Scientist: How does a small helical binder cover a site where hydrophobic side chains lie among charged ones on exposed strands and loops? The target is small ribosomal subunit protein uS10 from Dictyostelium discoideum.

Its sequence is: MSMNPIKKTEETVAAPAVNKISITLTSRNPKSLEKVCADIITLAKNKKVKAKGPIRIPNKVLKITTRKSPCGEGTNTWDRFEMRIHKRVIHILSTQDFVKEMNTISIEAGVDVEVIMDKKEAKN

The starting minibinder, 93 residues long, is: DDEWAKLSMYDRNRLFLERPGPRRLVDEFIREMREALDRGLSAEEIRRINRRIVREMGAVAEPKEATAFRYVREWMRDVAQRVIEAVERRRAQ

Modelled complex:
């Protein structure tokens, strides 16, 4: 029996397929949007998953312009109506299991969540 | 439909509002809200108008447009509330 003090080198991680996950959140209500973003970030921290964001994407404003009266002349200035759509993006480095865990988050009404995984990364 | 799923939320809303049916209903909604403000309609009358147009828009919305319709419905509710408050402010003068 020989004793050999061999250095152990670990941290050879057989990486499960870690993906770059981009979570896009949109809503008309910025308060609801911020709450859902915070919940996702908290989930990522609890799972010890790298997360970047929420990144605020500049708002797009949908202009809703009504036509003037049928004659269209002599009209005073009329208001333009607008719909503001708020958007945030969170980037997460994790497996697809994180997306499954996101199903436990209570998403407030009016918030839309779209998840995009890495696409065509290594193939030439 | 793959093409619809690729669209941003902004584009889905824009395309929904460019369709003649939803477009005419939004134009009608704006006309009704302007008239409600000018005539000083009550909050319940204004809400009734909003509910009617939302129902009519729901009847012409296609299933794939459900999210865009929801955005517009919520926007209309916010506009109607703003008109209600403006009428009430005028009465308080």
């Amino acid at each position: 029996m020989s004793m050999n003090p061999i250095k152990k080198t670990e941290e050879t991680v057989a990486a499960p397929a870690v993906n770059k996950i981009s979570i896009t959140l949109t809503s008309r209500n910025p308060k609801s949007l911020e709450k859902v973003c915070a919940d996702i970030i908290t989930l990522a921290k609890n799972k010890k998953v790298k997360a970047k964001g929420p990144i605020r994407i500049p708002n797009k404003v949908l202009k809703i312009t009504t036509r003037k009266s049928p004659c269209g002349e002599g009209t005073n200035t009329w208001d333009r109506f607008e719909m503001r759509i708020h958007k945030r993006v969170i980037h997460i480095l994790s497996t697809q299991d994180f997306v499954k865990e996101m199903n436990t988050i209570s998403i407030e009404a009016g918030v839309d969540v779209e998840v995009i995984m890495d696409k065509k990364e290594a193939k030439n | 439909d793959d093409e619809w799923a690729k669209l941003s939320m902004y584009d889905r809303n824009r395309l929904f509002l460019e369709r003649p049916g939803p477009r005419r209903l939004v134009d009608e909604f704006i006309r009704e809200m302007r008239e409600a403000l000018d005539r000083g309609l009550s909050a319940e009358e204004i809400r009734r108008i909003n509910r009617r147009i939302v129902r009519e828009m729901g009847a012409v919305a296609e299933p794939k447009e459900a999210t865009a319709f929801r955005y517009v419905r919520e926007w209309m509710r916010d506009v109607a509330q703003r008109v209600i408050e403006a009428v009430e402010r005028r009465r308080a003068q």

Colleague: The structures are computed rather than measured, so every effect on binding is a prediction. Each candidate makes substitutions in the parent sequence, the best binder so far, and is compared with it.

Scientist: What does N13W+Y71W do?

Colleague: Binder N13, in helix 2, rests against target M83. Y71, in helix 5, contacts target S27, R28, M83, I85 and D112, hydrogen bonding to D112 and the T26 backbone. The pair is computed to be unfavorable. No reliable bound arrangement emerges, so contacts cannot tell us why.

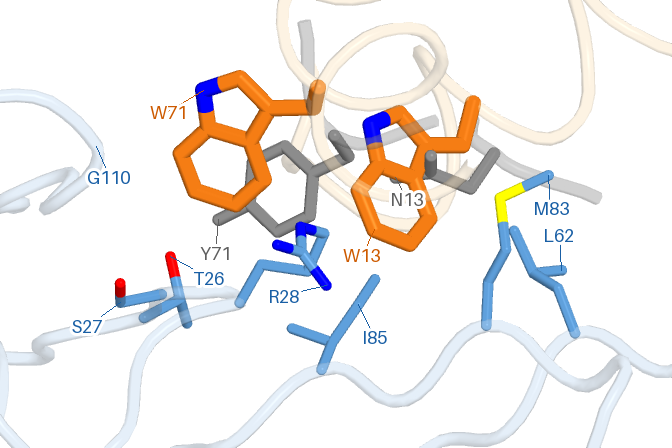
N13W+Y71W near target R28, L62, M83 and I85, with old side chains gray, new ones orange and target residues blue. These views use one predicted model apiece and draw its polar contacts as dashes; only those that persist from model to model count as bonds in the text.

Scientist: And Y71W+V79F?

Colleague: Y71 starts with those same contacts, and V79, also in helix 5, touches target F81. This candidate is a far better predicted binder and becomes the parent sequence. W71 covers target T26, S27, R28, M83 and I85 without the tyrosine's hydrogen bonds, while F79 meets target W78. Larger rings plausibly bury more surface, though neither substitution can take the credit alone.

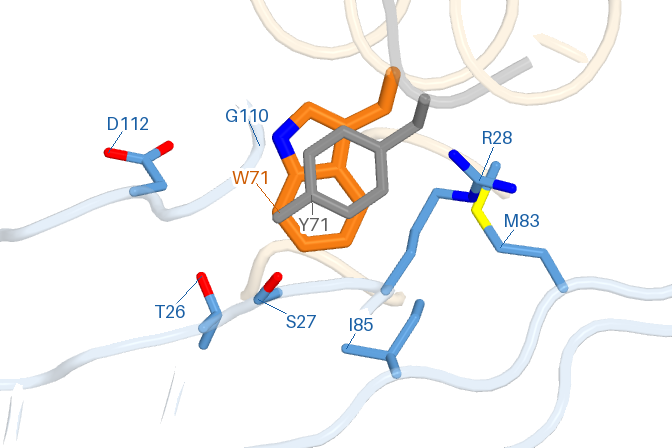
Y71W among target T26, S27, R28, M83 and I85.

Scientist: What about E62P+F79K?

Colleague: Binder E62 lies in a loop with no lasting target contact, and F79 leans on target W78. The result is a poorer predicted binder. P62 finds no steady partner either. K79 still touches target W78 and hydrogen bonds to the T77 and W78 backbone, but binder R82 and A86 lose W78. Reduced packing there may matter, as may proline's constraint on the loop.

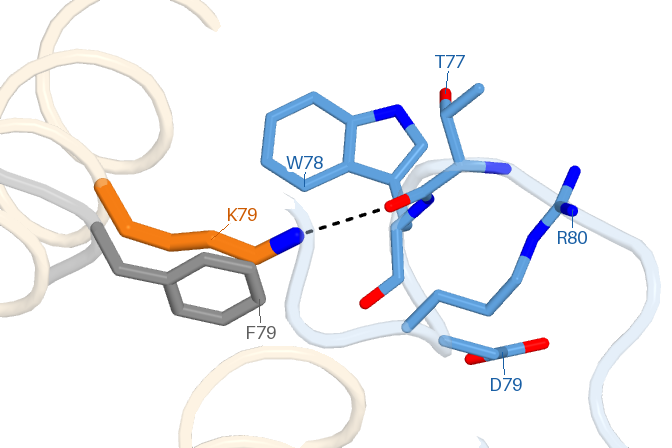
F79K beside target T77, W78, D79 and R80.

Scientist: How does I30L+W71F fare?

Colleague: I30, in helix 3, contacts target T66, D79, R80 and F81, while W71 spans the target patch from T26 to I85. The combination is computed to be strongly unfavorable. L30 keeps only target R80 and F81, and F71 trades target I85 for D112. Binder Y10 also loses I85, so thinner coverage at either site could be responsible.

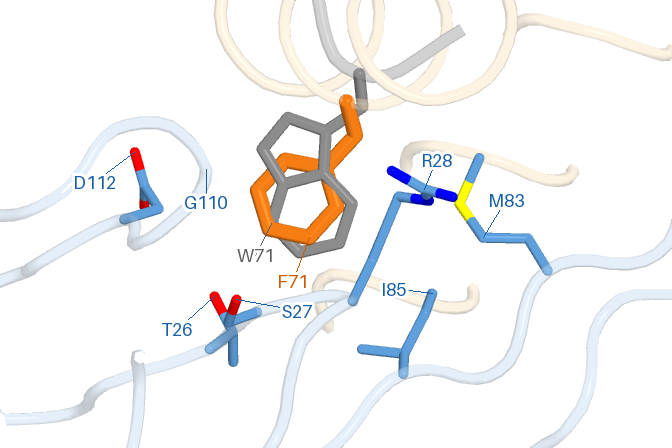
W71F with target T26, R28, M83, I85 and D112.

Scientist: Suppose the substitutions are R12K+W71E.

Colleague: R12, in helix 2, forms a salt bridge with target E114, and W71's patch includes target R28. Predicted binding is about unchanged, so the parent sequence stays. K12 loses the bridge and sits near the like-charged target K7, but E71 pairs with target R28. That new salt bridge may offset the lost ring packing.

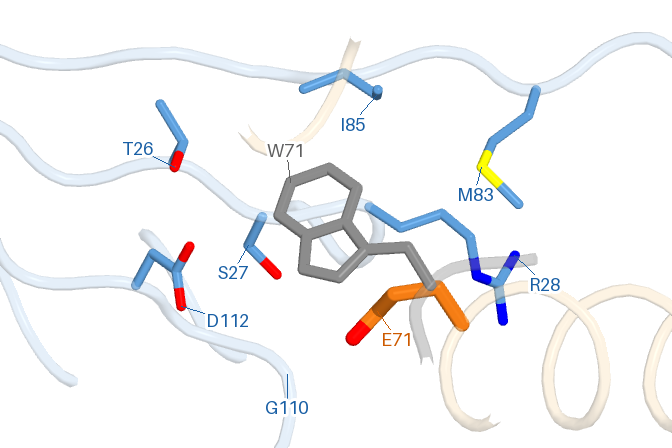
W71E near target R28, M83, I85 and D112.

Scientist: What happens with L37I?

Colleague: L37, in helix 3, lies against target W78. The substitution is computed to be roughly neutral and is not kept. I37 still meets W78, suggesting that either aliphatic shape serves, although some contacts elsewhere drop away.

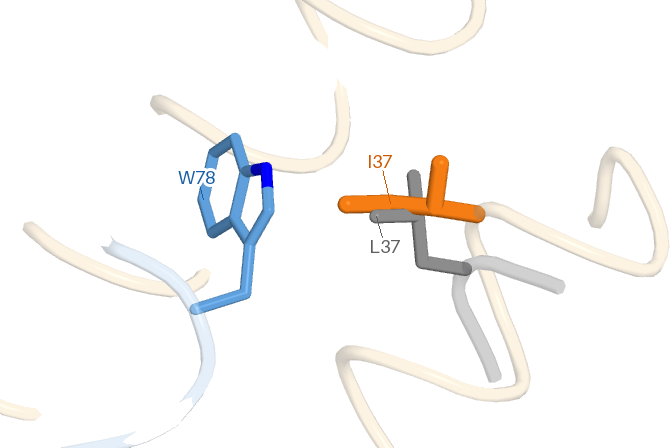
L37I beside target W78.

Scientist: And D27L+I30L, both in helix 3?

Colleague: D27 only grazes target T66, while I30 reaches target T66, D79, R80 and F81. This is a slightly better predicted binder, and both substitutions carry forward. L27 settles against T66, and L30 retains all the old partners but D79. Leucine may suit the threonine's methyl group better than a carboxylate does. Since L30 is acceptable here, suspicion for the earlier I30L+W71F result shifts toward F71.

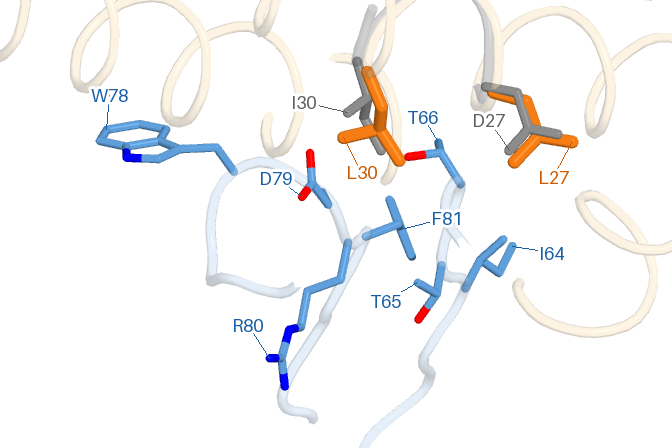
D27L+I30L near target T66, D79, R80 and F81.

Scientist: What does W75R do?

Colleague: W75, in helix 5, contacts target R28, F81, E82 and M83 and hydrogen bonds to the E82 backbone. Arginine is computed to be strongly unfavorable, leaving the binder with no dependable placement. A long cation near target R28 could be repelled, but that is an inference from the parent structure.

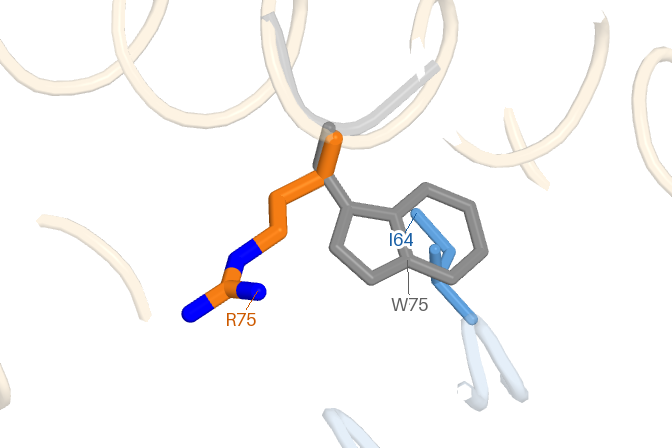
W75R with target I64, the old binder overlaid on the new pose.

Scientist: How about R34Q+W71Q?

Colleague: R34, in helix 3, makes a salt bridge with target D79, and W71 covers its patch around target M83. Together they give a far poorer predicted binder. Q34 hydrogen bonds to target T77 and touches W78, while Q71 merely brushes target R28, M83 and G110. One salt bridge is gone, and Q71 seems to offer neither tryptophan's packing nor glutamate's charge pairing.

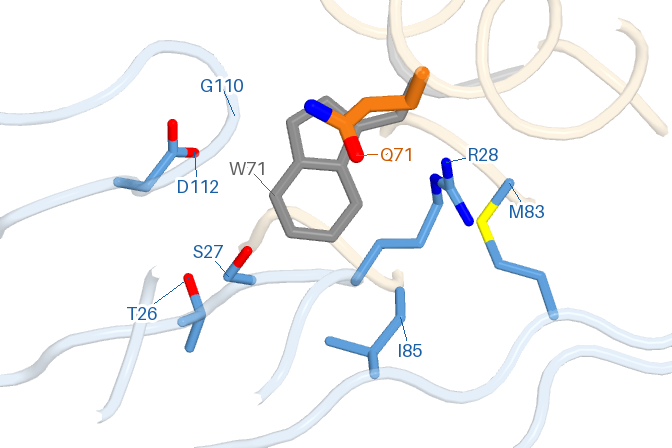
W71Q among target R28, M83, I85 and G110.

Scientist: What comes of M9E+W71F?

Colleague: M9, in helix 2, sits against target T26 and D112, sharing T26 with binder W71. This pair is computed to be strongly unfavorable, and its docking is uncertain. A carboxylate near target D112 and a smaller ring are both plausible liabilities, but there are no trustworthy contacts to confirm either.

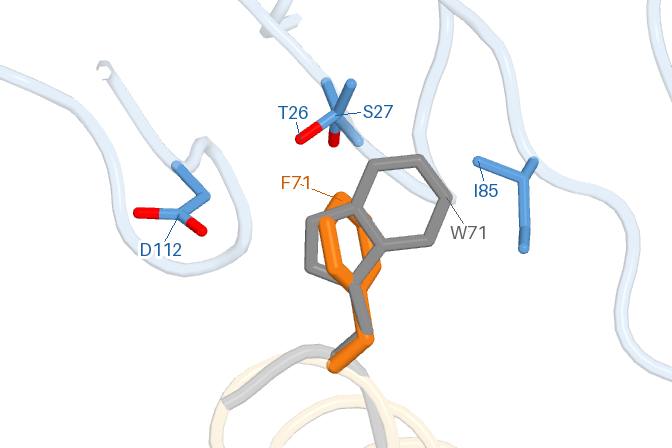
W71F with target T26, S27, I85 and D112, the old binder overlaid on the new pose.

Scientist: And N13T+W71F?

Colleague: Binder N13 and W71 both touch target M83, with W71 also reaching T26, S27, R28 and I85. The candidate is a far poorer predicted binder. T13 adds target L62, but F71 misses T26 and I85 while picking up G110, and binder L27 and L30 leave target T66. F71 recurs across these poor results, which implicates the smaller ring without isolating it.

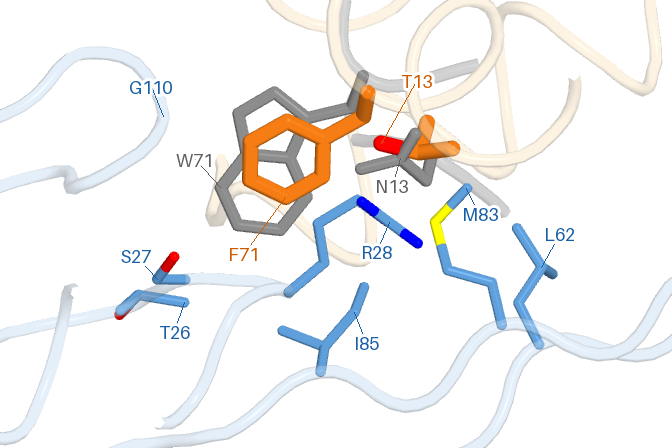
N13T+W71F near target T26, R28, L62, M83 and I85.

Scientist: What about W75S?

Colleague: It removes the ring that lies against target R28, F81, E82 and M83. Predicted binding comes out about the same, and the parent sequence keeps W75. S75 hydrogen bonds to target R28 and touches F81, while binder V26 and L27 gain target I64. These contacts may compensate, so arginine's problem is probably more than the missing ring.

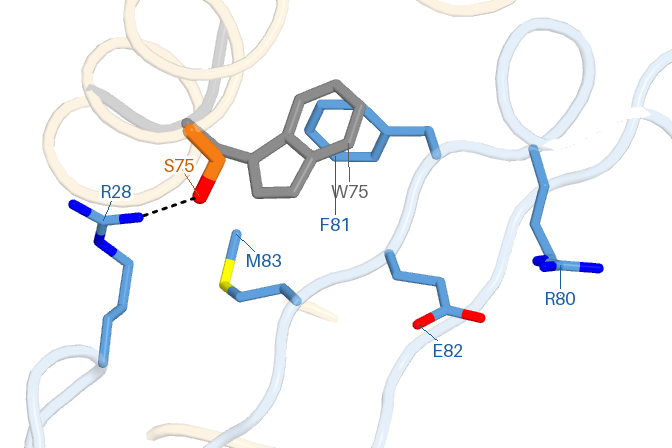
W75S beside target R28, F81, E82 and M83.

Scientist: How does R23I+R34K compare?

Colleague: In helix 3, R23 skims target I64 and R34 pairs with target D79. The change is computed to be about neutral and is not adopted. I23 remains marginal at I64, and K34 loses the bridge, just reaching target S69. The contacts do not explain why that loss costs so little.

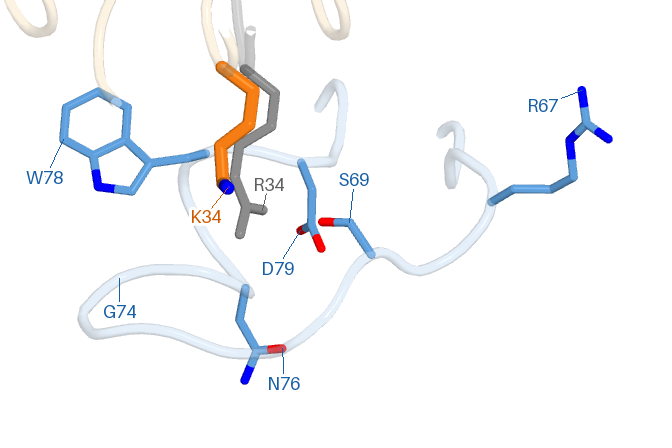
R34K near target S69, W78 and D79.

Scientist: What does Y10W+N13Y give?

Colleague: Y10, in helix 2, lies across target K60, L62 and I85, and N13 meets target M83. It gives a far poorer predicted binder with no well-defined bound position. As with N13W, a bulky ring at binder position 13 may crowd the strands, though both cases include another substitution.

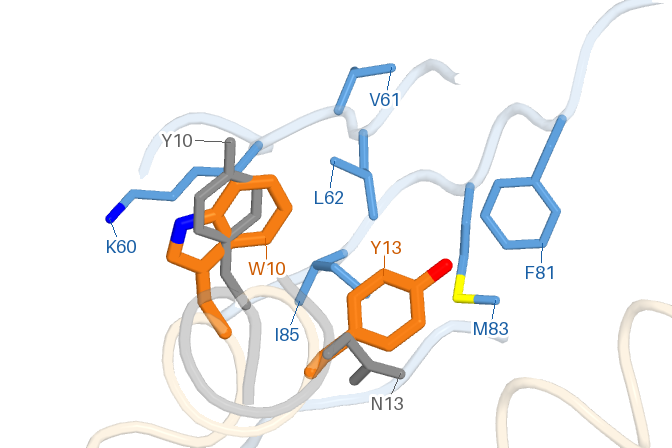
Y10W+N13Y with target K60, L62, M83 and I85.

Scientist: And R34Q by itself?

Colleague: R34's partner is again target D79. The substitution is computed to be unfavorable. Q34 makes only glancing contact with target N76, W78 and D79, and binder L27 and L30 lose target T66. Given the tolerance for lysine, positive charge may matter more here than the particular bridge. The larger drop with R34Q+W71Q suggests that Q71 has its own cost.

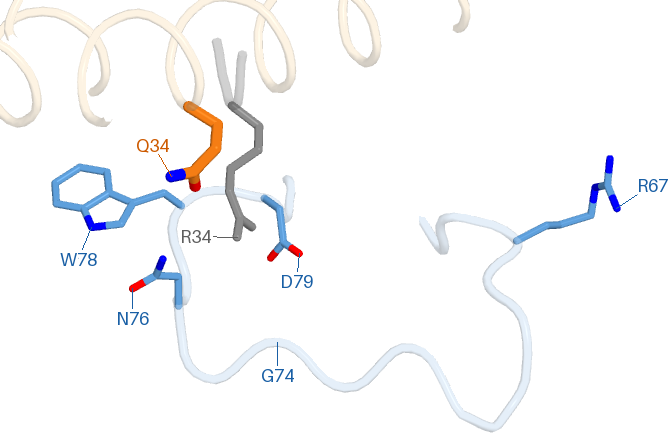
R34Q near target N76, W78 and D79.

Scientist: What about V26I+W75R?

Colleague: V26, in helix 3, touches target F81, as does binder W75. These substitutions are computed to be strongly unfavorable, and no convincing complex forms. W75R alone behaves similarly, so little can be concluded about I26.

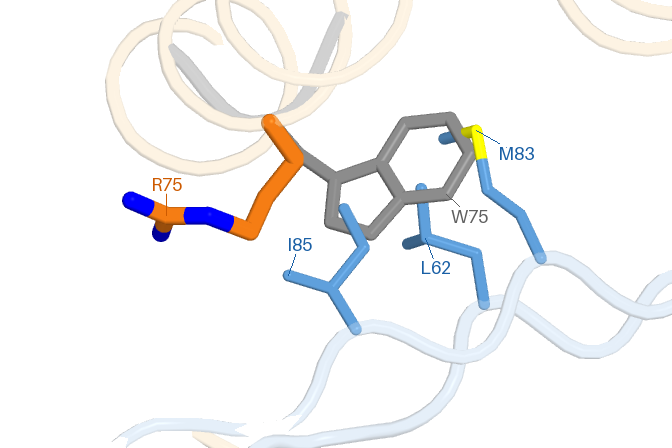
W75R with target L62, M83 and I85, the old binder overlaid on the new pose.

Scientist: How does N13I fare?

Colleague: Binder N13 holds a polar amide against target M83. With isoleucine the candidate is a better predicted binder and becomes the parent sequence. I13 contacts both target L62 and M83. Elsewhere, binder R12 and R70 gain salt bridges to target E114 and D112 respectively, and W71 hydrogen bonds to D112. A moderately sized hydrophobic side chain probably fits this nonpolar spot without a ring's bulk.

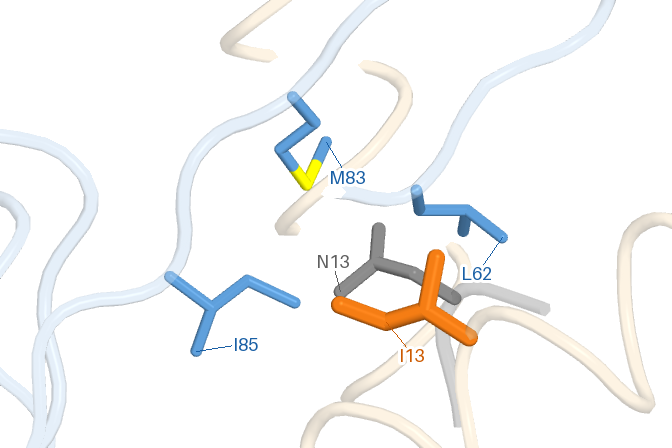
N13I beside target L62, M83 and I85.

Scientist: And L37Y+A66R?

Colleague: L37 rests on target W78, while A66, in helix 5, has no persistent target partner. Predicted binding is essentially unchanged, so neither is retained. Y37 still touches W78 and R66 finds no steady contact, so the larger side chains apparently add little.

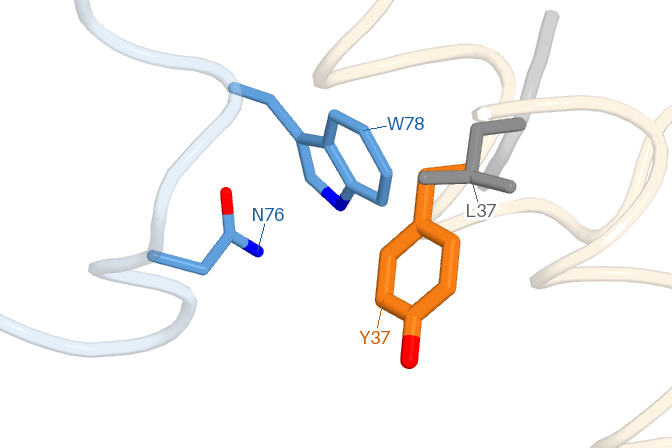
L37Y near target N76 and W78.

Scientist: Which sequence is best overall?

Colleague: The one carrying N13I+D27L+I30L+Y71W+V79F, a far better predicted binder than the start, with a confidently modeled interface.

Its sequence is: DDEWAKLSMYDRIRLFLERPGPRRLVLEFLREMREALDRGLSAEEIRRINRRIVREMGAVAEPKEATAFRWVREWMRDFAQRVIEAVERRRAQ

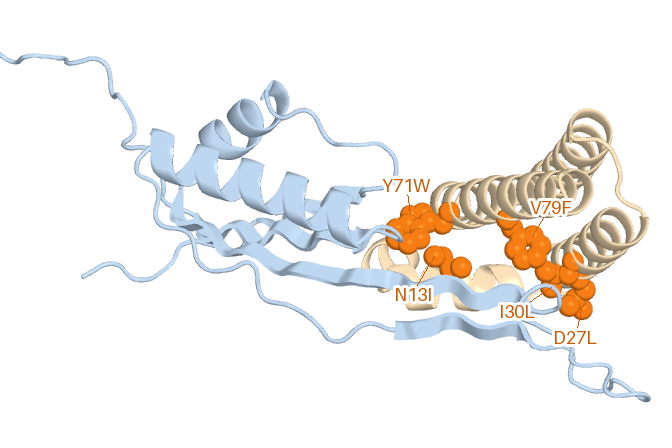
The whole final complex, with the target pale blue, the binder pale orange and side chains that differ from the start as orange spheres.

Scientist: So what does this target want from a binder?

Colleague: The predictions favor hydrophobic coverage of its strands. Binder Y10 and I13 cover target L62, I13 and W71 cover M83, and binder L17, V26, L30 and W75 surround target F81. On the target's loops, binder L27 can meet T66, while L37, F79, R82, V83 and A86 gather around target W78. Complementary charges border this packing, with binder R12, R34, R70 and D78 facing target E114, D79, D112 and R28 respectively.

They favor a medium aliphatic residue at binder position 13, a positive charge at 34 and tryptophan at 71, together with phenylalanine at 79. Polar residues that engage target R28, such as E71 or S75, appear tolerated but bring no gain. The predictions argue most directly against arginine at 75 and glutamine at 34. From paired substitutions, and so less certainly, they also discourage aromatic rings at 13, phenylalanine or glutamine at 71, and lysine at 79.